Shaping an antibody against a TusA family sulfurtransferase

A cysteine sits in a loop just ahead of a proline, at the foot of a helix. It is the landmark of the site on our target, a sulfurtransferase TusA family protein from an unclassified Mesorhizobium. The binder is an antibody Fv. Every structure and binding effect here is computed, and none is measured.

Target sequence: MAGGTAVYDLKGLNCPLPVLKAKKRLARMQPGSRLWLETTDPLAVIDIPAFCSDAGHQLIETAAVSGGHRFLVERGGTI

Starting Fv: VH: QVQLVQSGAEVKKPGASVKVSCRASGYNLASYAHSWVRQAPGQGLEWMGWINPVVRIADYSQKLQGRVTMTTDTSTNTVYMELRTLQSDDTAVYYCARVQRRLLDLGKVEERDVWGQGTTVTVSS VL: DVVMTQSPLSLPVTLGQPASISCRSSQSLLDGIGNSYLNWFQQGPGQSPRRLIYKASNRDSGVPDRFSGSGSGTDFTLKISRVEAEDVGVYYCMQSLSLTFTFGGGTKVEIK

Predicted structure:
Amino acid sequence: MAGGTAVYDLKGLNCPLPVLKAKKRLARMQPGSRLWLETTDPLAVIDIPAFCSDAGHQLIETAAVSGGHRFLVERGGTI
Amino acid sequence: QVQLVQSGAEVKKPGASVKVSCRASGYNLASYAHSWVRQAPGQGLEWMGWINPVVRIADYSQKLQGRVTMTTDTSTNTVYMELRTLQSDDTAVYYCARVQRRLLDLGKVEERDVWGQGTTVTVSS
Amino acid sequence: DVVMTQSPLSLPVTLGQPASISCRSSQSLLDGIGNSYLNWFQQGPGQSPRRLIYKASNRDSGVPDRFSGSGSGTDFTLKISRVEAEDVGVYYCMQSLSLTFTFGGGTKVEIK
Repeated sequence: MAGGTAVYDLKGLNCPLPVLKAKKRLARMQPGSRLWLETTDPLAVIDIPAFCSDAGHQLIETAAVSGGHRFLVERGGTI
Repeated sequence: QVQLVQSGAEVKKPGASVKVSCRASGYNLASYAHSWVRQAPGQGLEWMGWINPVVRIADYSQKLQGRVTMTTDTSTNTVYMELRTLQSDDTAVYYCARVQRRLLDLGKVEERDVWGQGTTVTVSS
Repeated sequence: DVVMTQSPLSLPVTLGQPASISCRSSQSLLDGIGNSYLNWFQQGPGQSPRRLIYKASNRDSGVPDRFSGSGSGTDFTLKISRVEAEDVGVYYCMQSLSLTFTFGGGTKVEIK
């Protein structure tokens, strides 16, 4: 059974669009659930961590991939 | 008060290395990326690279790739820049600067600019 | 790398007169939502650089309103409406759209 973490493809988007789209997607997710963000804009390594810190999400992992980076984000906050 | 304080001036011979320290106070260094910028006598500003401890990435200008290493020590709230195989044209003032976090809530006041006082490195035979 | 070209290299001005500095980038500095990531820095003699303008036209905290930035994409201008003695120094544009943050060659402002 495939039950892996969802991947949000944000490749080819210039900053700040990956963060703005990730923000909207994460707002609809349950707290504690996780999402991979895949990006190609080099500035995502500044924007994604700053967004996670400001929004109270947890940045679990960052990895280099072909042509960019991927970020594992855990939706934070209890409402 | 937020500030960056750098180590003192250094005189080096060609072929040596230099390691400049930059200590942050008033904020957690681990929460920001930091750049290094140098300025040769009578010349403009040259970006050298940056280190981002949040994502554990360092990236260097292509000109300096292979000769420069940037590291952090979170226990002393300090960032370091080491430049190896020094040449006379590496004589410069070396600045550290905090990379501003980009604010995503449009129209809000951005965090202020934070620079160290500069460290003079002289490379002479 | 994004190449930043400033003009003029030297700008002698009379106190109280306006000054204008030009900066051109080899690539567009527009981000994905239309902001231009062009910064202006001021460096007084023997001092560290100080940012004056970010995102082409936004003054940093504590920067006098006689400084203004304009332009978009590839062509940018810094204006000083009335030059004061404290404005002497070298002015740099810098792009921050790409991580290889590159500076213009600088413009030396002097009182004549």

Numbering runs sequentially along each chain. Antibody residues carry HC (heavy chain) or LC (light chain), and unprefixed residues are the target's. Each candidate mutates the working design, the best so far, and is compared with it.

1. Problem: Does LC p.Leu99Trp with LC p.Phe101Tyr gain or lose affinity? Solution: Neither, in the prediction. In CDR-L3, LC Leu99 rests on Pro42, Leu43 and Ile46, while the bigger tryptophan keeps only Pro42. LC Tyr101 loses the phenylalanine's faint touch on Ile46. A new salt bridge from HC Arg101 to Asp54 may offset these losses.

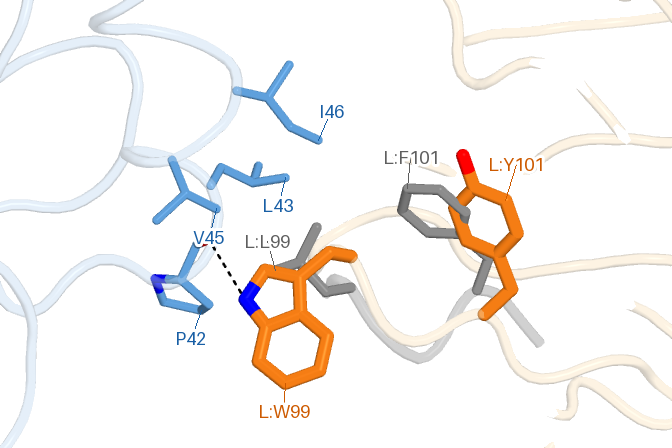
LC p.Leu99Trp and LC p.Phe101Tyr near Pro42, Leu43, Val45 and Ile46, with old side chains gray, new ones orange and target residues blue. In every panel, a dashed line is a polar contact in that particular model; a bond that most other predictions lack is treated as absent in the text.

2. Problem: What's the binding verdict on HC p.Arg102His? Solution: Very favorable, with much stronger predicted binding. The CDR-H3 arginine lies against Ile46 and forms a salt bridge with Asp47, whereas histidine makes no lasting contact. The pose shifts, bringing HC Tyr32 onto Ala50 and Ser53. Lost contacts cannot explain a gain, so perhaps the arginine holds the antibody in a poorer orientation. This becomes the working design.

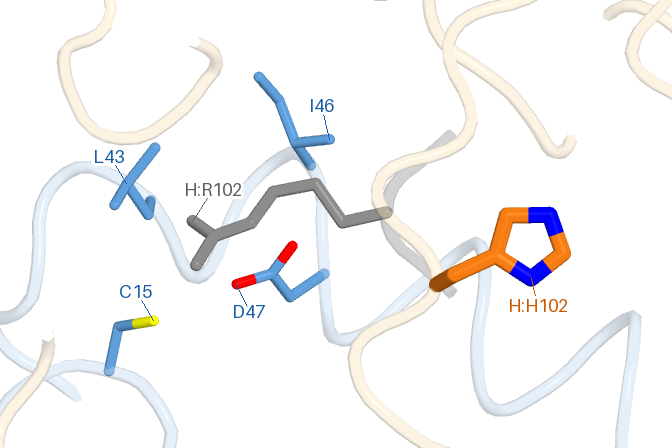
HC p.Arg102His with Cys15, Leu43, Ile46 and Asp47.

3. Problem: With LC p.Phe101Tyr alone, does the antibody hold on as well as before? Solution: No, it is predicted to hold less well. The light touch on Ile46 disappears and the pose moves again, taking HC Tyr32 off Ala50 and Ser53. That indirect loss may be the real cost of the added hydroxyl. The working design stands.

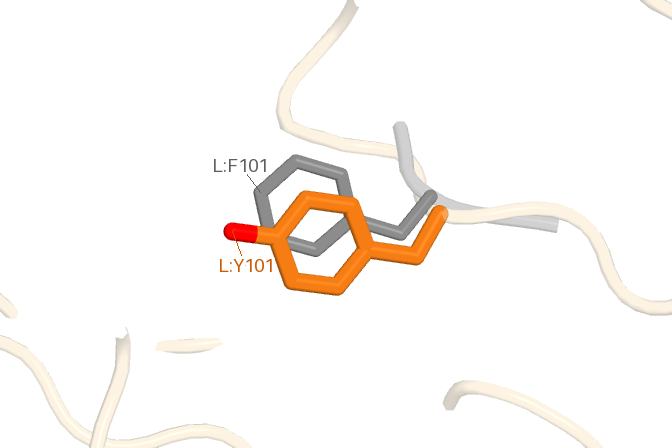
LC p.Phe101Tyr, with the old binder laid onto the new pose.

4. Problem: Does HC p.Asn52Thr with HC p.Ile57Thr gain or lose affinity? Solution: It gains predicted affinity. In CDR-H2, HC Asn52 hydrogen-bonds to the Val45 backbone, whereas threonine, with its methyl group, packs against that residue. HC Thr57 gives up a marginal contact with His69. Meanwhile HC Trp50 meets Val45, HC Ala33 meets Ile46, and HC Ser31 forms a backbone hydrogen bond with Ala50. The pair seems to allow a closer fit, and both mutations carry forward.

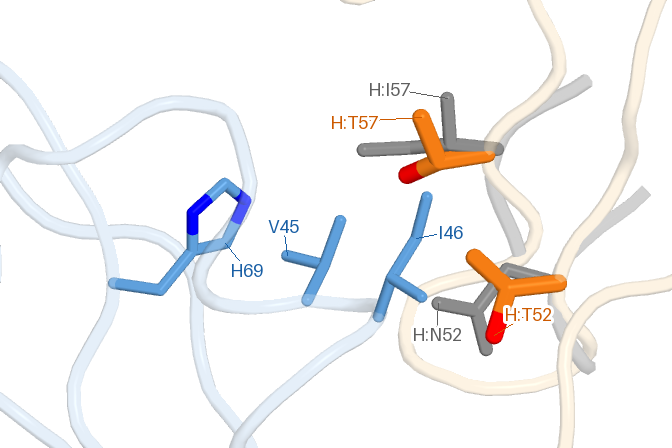
HC p.Asn52Thr and HC p.Ile57Thr with Val45, Ile46 and His69.

5. Problem: What's the verdict on HC p.Tyr32Val with LC p.Ile33Phe? Solution: Unfavorable, with weaker modelled binding. LC Phe33 extends the isoleucine's Pro16 contact to Leu17 and Leu20. But valine in CDR-H1 replaces neither the tyrosine's packing on Ala50 and Ser53 nor its hydrogen bonds to Ser53 and Asp54. The neighboring HC Ser31 bond goes too, and these losses probably outweigh the extra hydrophobic contact.

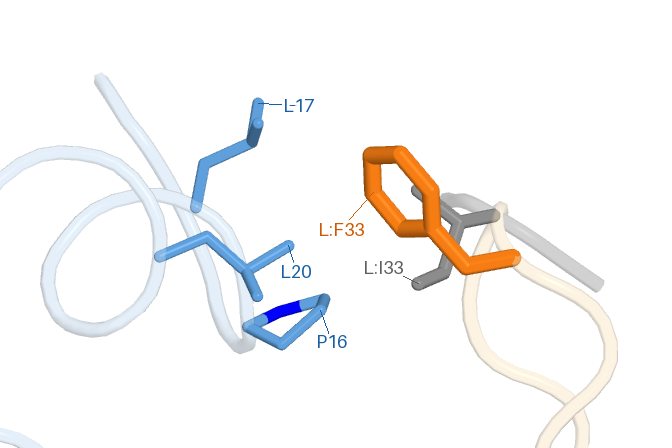
LC p.Ile33Phe with Pro16, Leu17 and Leu20.

6. Problem: Does the antibody hold on as well with LC p.Gly32Arg? Solution: No, its predicted hold is far poorer. The CDR-L1 glycine just brushes Cys15, and with arginine there is no reliable pose to inspect. A long, charged side chain may not fit beside the cysteine loop.

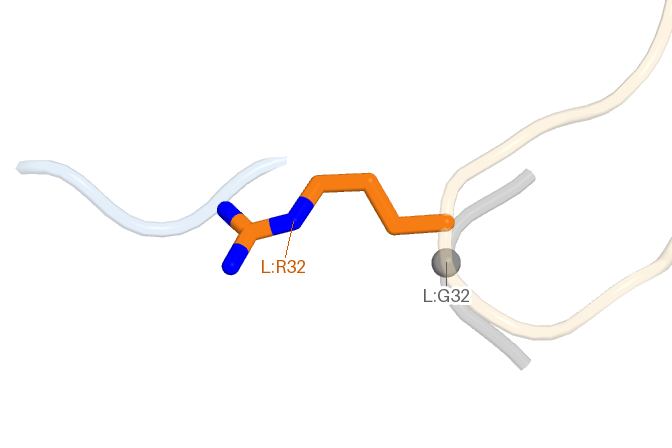
LC p.Gly32Arg, laid onto the earlier design's pose.

7. Problem: Does HC p.Tyr32Asp with LC p.Phe101Leu gain or lose affinity? Solution: It loses computed affinity. Aspartate keeps none of the tyrosine's contacts, and its negative charge is a poor match for nearby Asp54. LC Leu101 also loses the slight contact with Ile46. HC Arg112 picks up a salt bridge to Asp54, apparently too little to compensate.

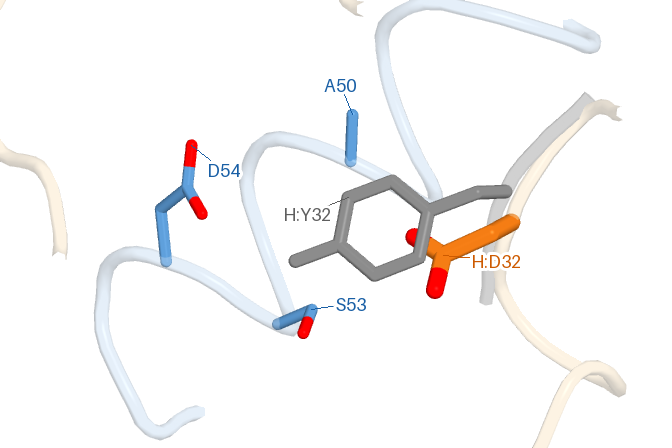
HC p.Tyr32Asp with Ala50, Ser53 and Asp54.

8. Problem: What's the verdict on HC p.Leu103Ile with HC p.Leu106Trp? Solution: Indifferent, with no real predicted change. Both CDR-H3 positions stay hydrophobic. HC Ile103 keeps Val19 and Asp47 and adds Pro16, while HC Trp106 keeps Lys23, Asp54 and Ala55 and adds Phe51. HC Leu104 slips off Leu20, however, so the additions may only balance a loss. Both leucines stay.

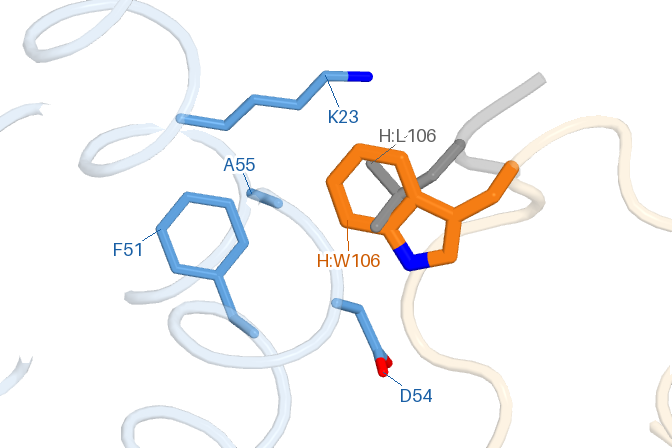
HC p.Leu106Trp with Lys23, Phe51, Asp54 and Ala55.

9. Problem: Does the antibody hold on as well with HC p.Arg101His and HC p.Leu106Trp? Solution: No, far less well in the model. HC Arg101 forms a salt bridge with Asp47, while the shorter, mostly neutral histidine only leans on Ile46. The tryptophan now lies on Val19, Asp47, Ala50 and Phe51, and HC Tyr32 loses Ser53. Since candidate 8 tolerates this tryptophan, the missing salt bridge is the likelier cause.

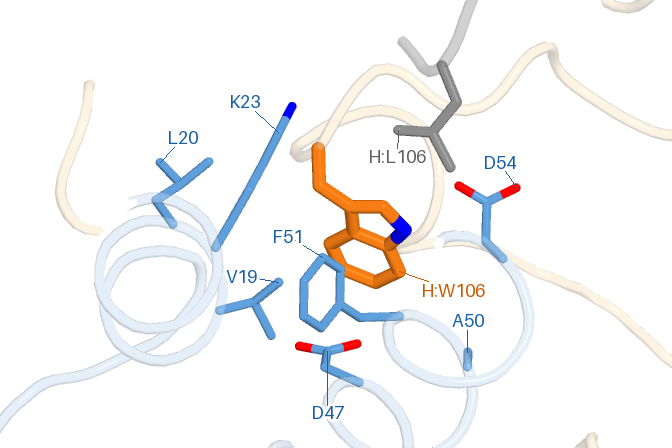
HC p.Leu106Trp with Val19, Leu20, Lys23, Asp47, Ala50, Phe51 and Asp54, the old binder laid onto the new pose.

10. Problem: Does HC p.Val54Gly with HC p.Leu104Ile gain or lose affinity? Solution: It loses a great deal of predicted affinity. HC Val54 covers Pro49 and Thr62, but glycine, lacking a side chain, only grazes Thr62. HC Ile104 retains Val19 and Leu20 yet misses Lys23 and Phe51, perhaps because it branches closer to the backbone than leucine. Packing thins in two places, and either could be responsible.

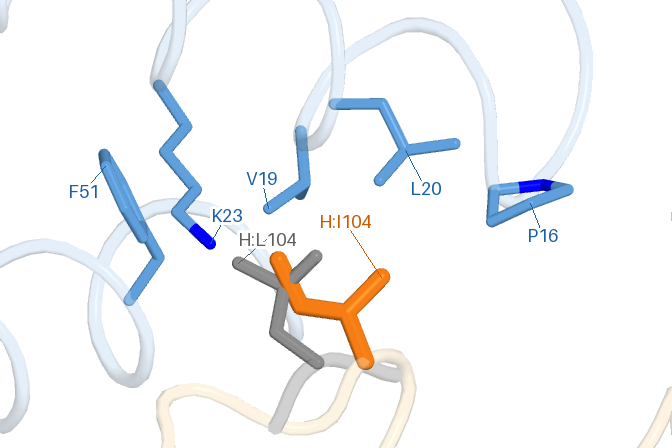
HC p.Leu104Ile with Pro16, Val19, Leu20, Lys23 and Phe51.

11. Problem: What's the verdict on HC p.Thr52Ser with HC p.Leu103Phe? Solution: Very unfavorable, with much weaker predicted binding. Serine trades the threonine's packing on Val45 for a hydrogen bond to its backbone. HC Phe103 keeps Val19 and Asp47 and reaches Phe51, while HC Leu106 leaves Ala55. The ring may crowd the loop, but the contacts do not explain so large a drop.

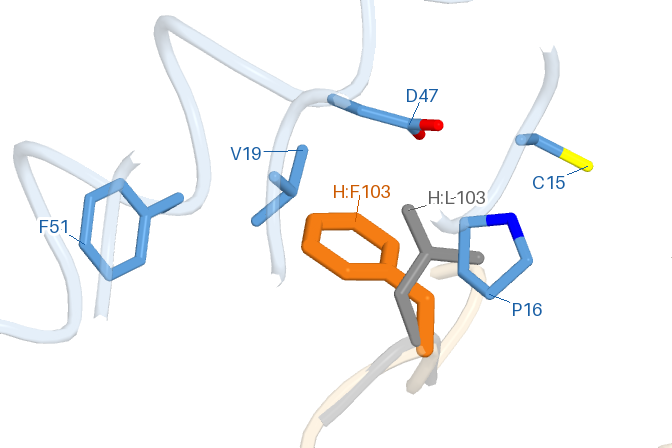
HC p.Leu103Phe with Cys15, Pro16, Val19, Asp47 and Phe51.

12. Problem: Does the antibody hold on as well with LC p.Gly32Ser? Solution: Yes, about equally well in the prediction. Where glycine only brushes Cys15, serine hydrogen-bonds to its backbone through both main chain and side chain, and LC Asp31 settles against it. A small polar residue fits, though its bonds may merely replace bonds to water. The working design keeps glycine.

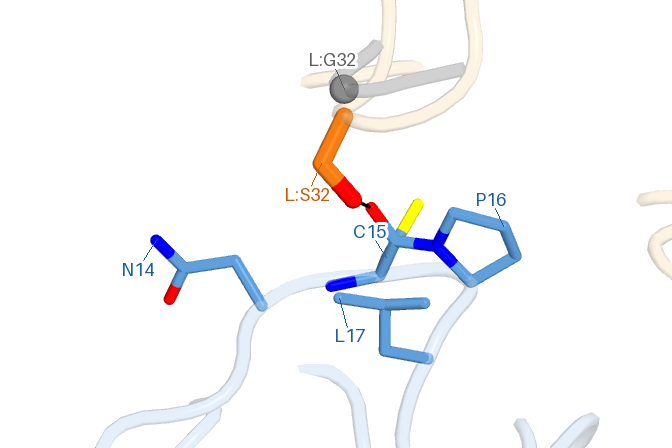
LC p.Gly32Ser with Asn14, Cys15, Pro16 and Leu17.

13. Problem: Does HC p.Leu103Arg with HC p.Leu104Trp gain or lose affinity? Solution: Predicted affinity falls sharply. Together the leucines cover Val19, Leu20, Lys23, Asp47 and Phe51, and their replacements yield no trustworthy pose. Adding both charge and bulk to this largely hydrophobic patch plausibly spoils the fit.

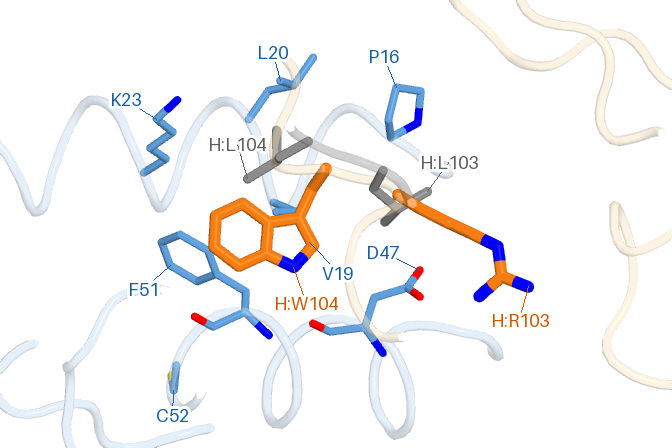
HC p.Leu103Arg and HC p.Leu104Trp laid onto the earlier design's pose, with Pro16, Val19, Leu20, Lys23, Asp47, Phe51 and Cys52.

14. Problem: What's the verdict on HC p.Tyr32Thr with HC p.Ala33Met? Solution: Unfavorable, with weaker computed binding. Threonine has a hydroxyl but seems too short to use it, losing the tyrosine's hold on Ala50, Ser53 and Asp54. Methionine simply contacts Ile46, as alanine does. The HC Ser31 backbone bond is lost again.

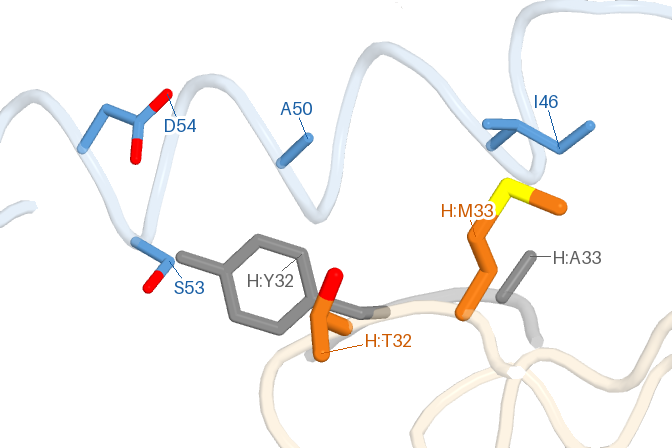
HC p.Tyr32Thr and HC p.Ala33Met with Ile46, Ala50, Ser53 and Asp54.

15. Problem: Does the antibody hold on as well with HC p.Glu110Thr and LC p.Gly32Ser? Solution: Yes, and even better in the model. In CDR-H3, HC Glu110 makes no stable contact, whereas neutral threonine hydrogen-bonds to Asp54. Serine again bonds to the Cys15 backbone. Because serine alone changes little, the threonine probably drives the gain, even though HC Glu111 now sits near the like-charged Asp54 and some packing is lost. Both mutations join the working design.

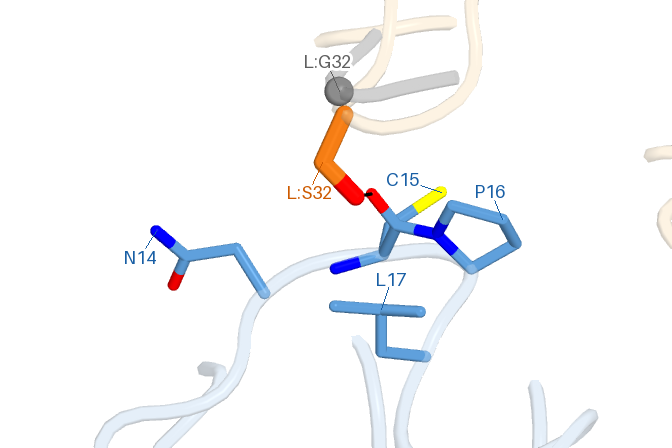
LC p.Gly32Ser with Asn14, Cys15, Pro16 and Leu17.

16. Problem: Does HC p.Tyr32Arg with LC p.Leu97Thr gain or lose affinity? Solution: It loses predicted affinity. Arginine hydrogen-bonds to Ser53 and forms a salt bridge with Asp54, but the tyrosine's packing on Ala50 and Ser53 disappears, along with the HC Ser31 bond. LC position 97 only skims Leu43 either way. Polar contacts alone seem not to replace the ring.

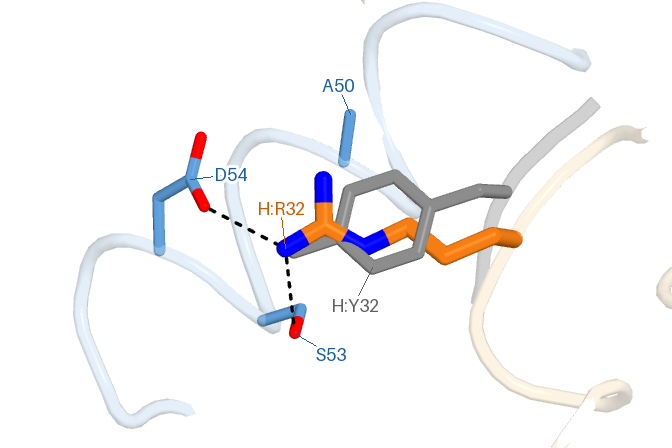
HC p.Tyr32Arg with Ala50, Ser53 and Asp54.

The best design overall is candidate 15, predicted to bind far better than the start. It carries HC p.Asn52Thr, HC p.Ile57Thr, HC p.Arg102His, HC p.Glu110Thr and LC p.Gly32Ser.

Final Fv: VH: QVQLVQSGAEVKKPGASVKVSCRASGYNLASYAHSWVRQAPGQGLEWMGWITPVVRTADYSQKLQGRVTMTTDTSTNTVYMELRTLQSDDTAVYYCARVQRHLLDLGKVTERDVWGQGTTVTVSS VL: DVVMTQSPLSLPVTLGQPASISCRSSQSLLDSIGNSYLNWFQQGPGQSPRRLIYKASNRDSGVPDRFSGSGSGTDFTLKISRVEAEDVGVYYCMQSLSLTFTFGGGTKVEIK

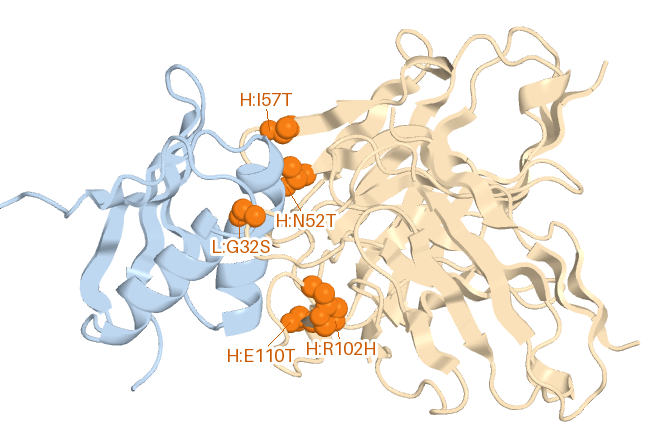
The final complex, with the target pale blue, the antibody pale orange and side chains that differ from the start as orange spheres.

What does this target want? Along the helix from Pro42 to Ala55, the predictions favor tyrosine at HC 32 for Ala50, Ser53 and Asp54, arginine at HC 101 for Asp47, and a neutral hydrogen-bond donor at HC 110 for Asp54. They favor hydrophobic cover from HC Trp50 on Val45 and Ile46 and from HC Val54 on Pro49 and Thr62, with threonines at HC 52 and 57. Leucines suit HC 103 and 104 around Val19 and Phe51, HC 106 tolerates leucine or tryptophan, and LC 32 does best staying small beside Cys15.

The predictions disfavor arginine at HC 102 or LC 32, and candidates that replace HC Tyr32, trim the hydrophobic packing, or enlarge HC 103 and 104. Much of this rests on paired mutations, so the role of each single position remains an inference.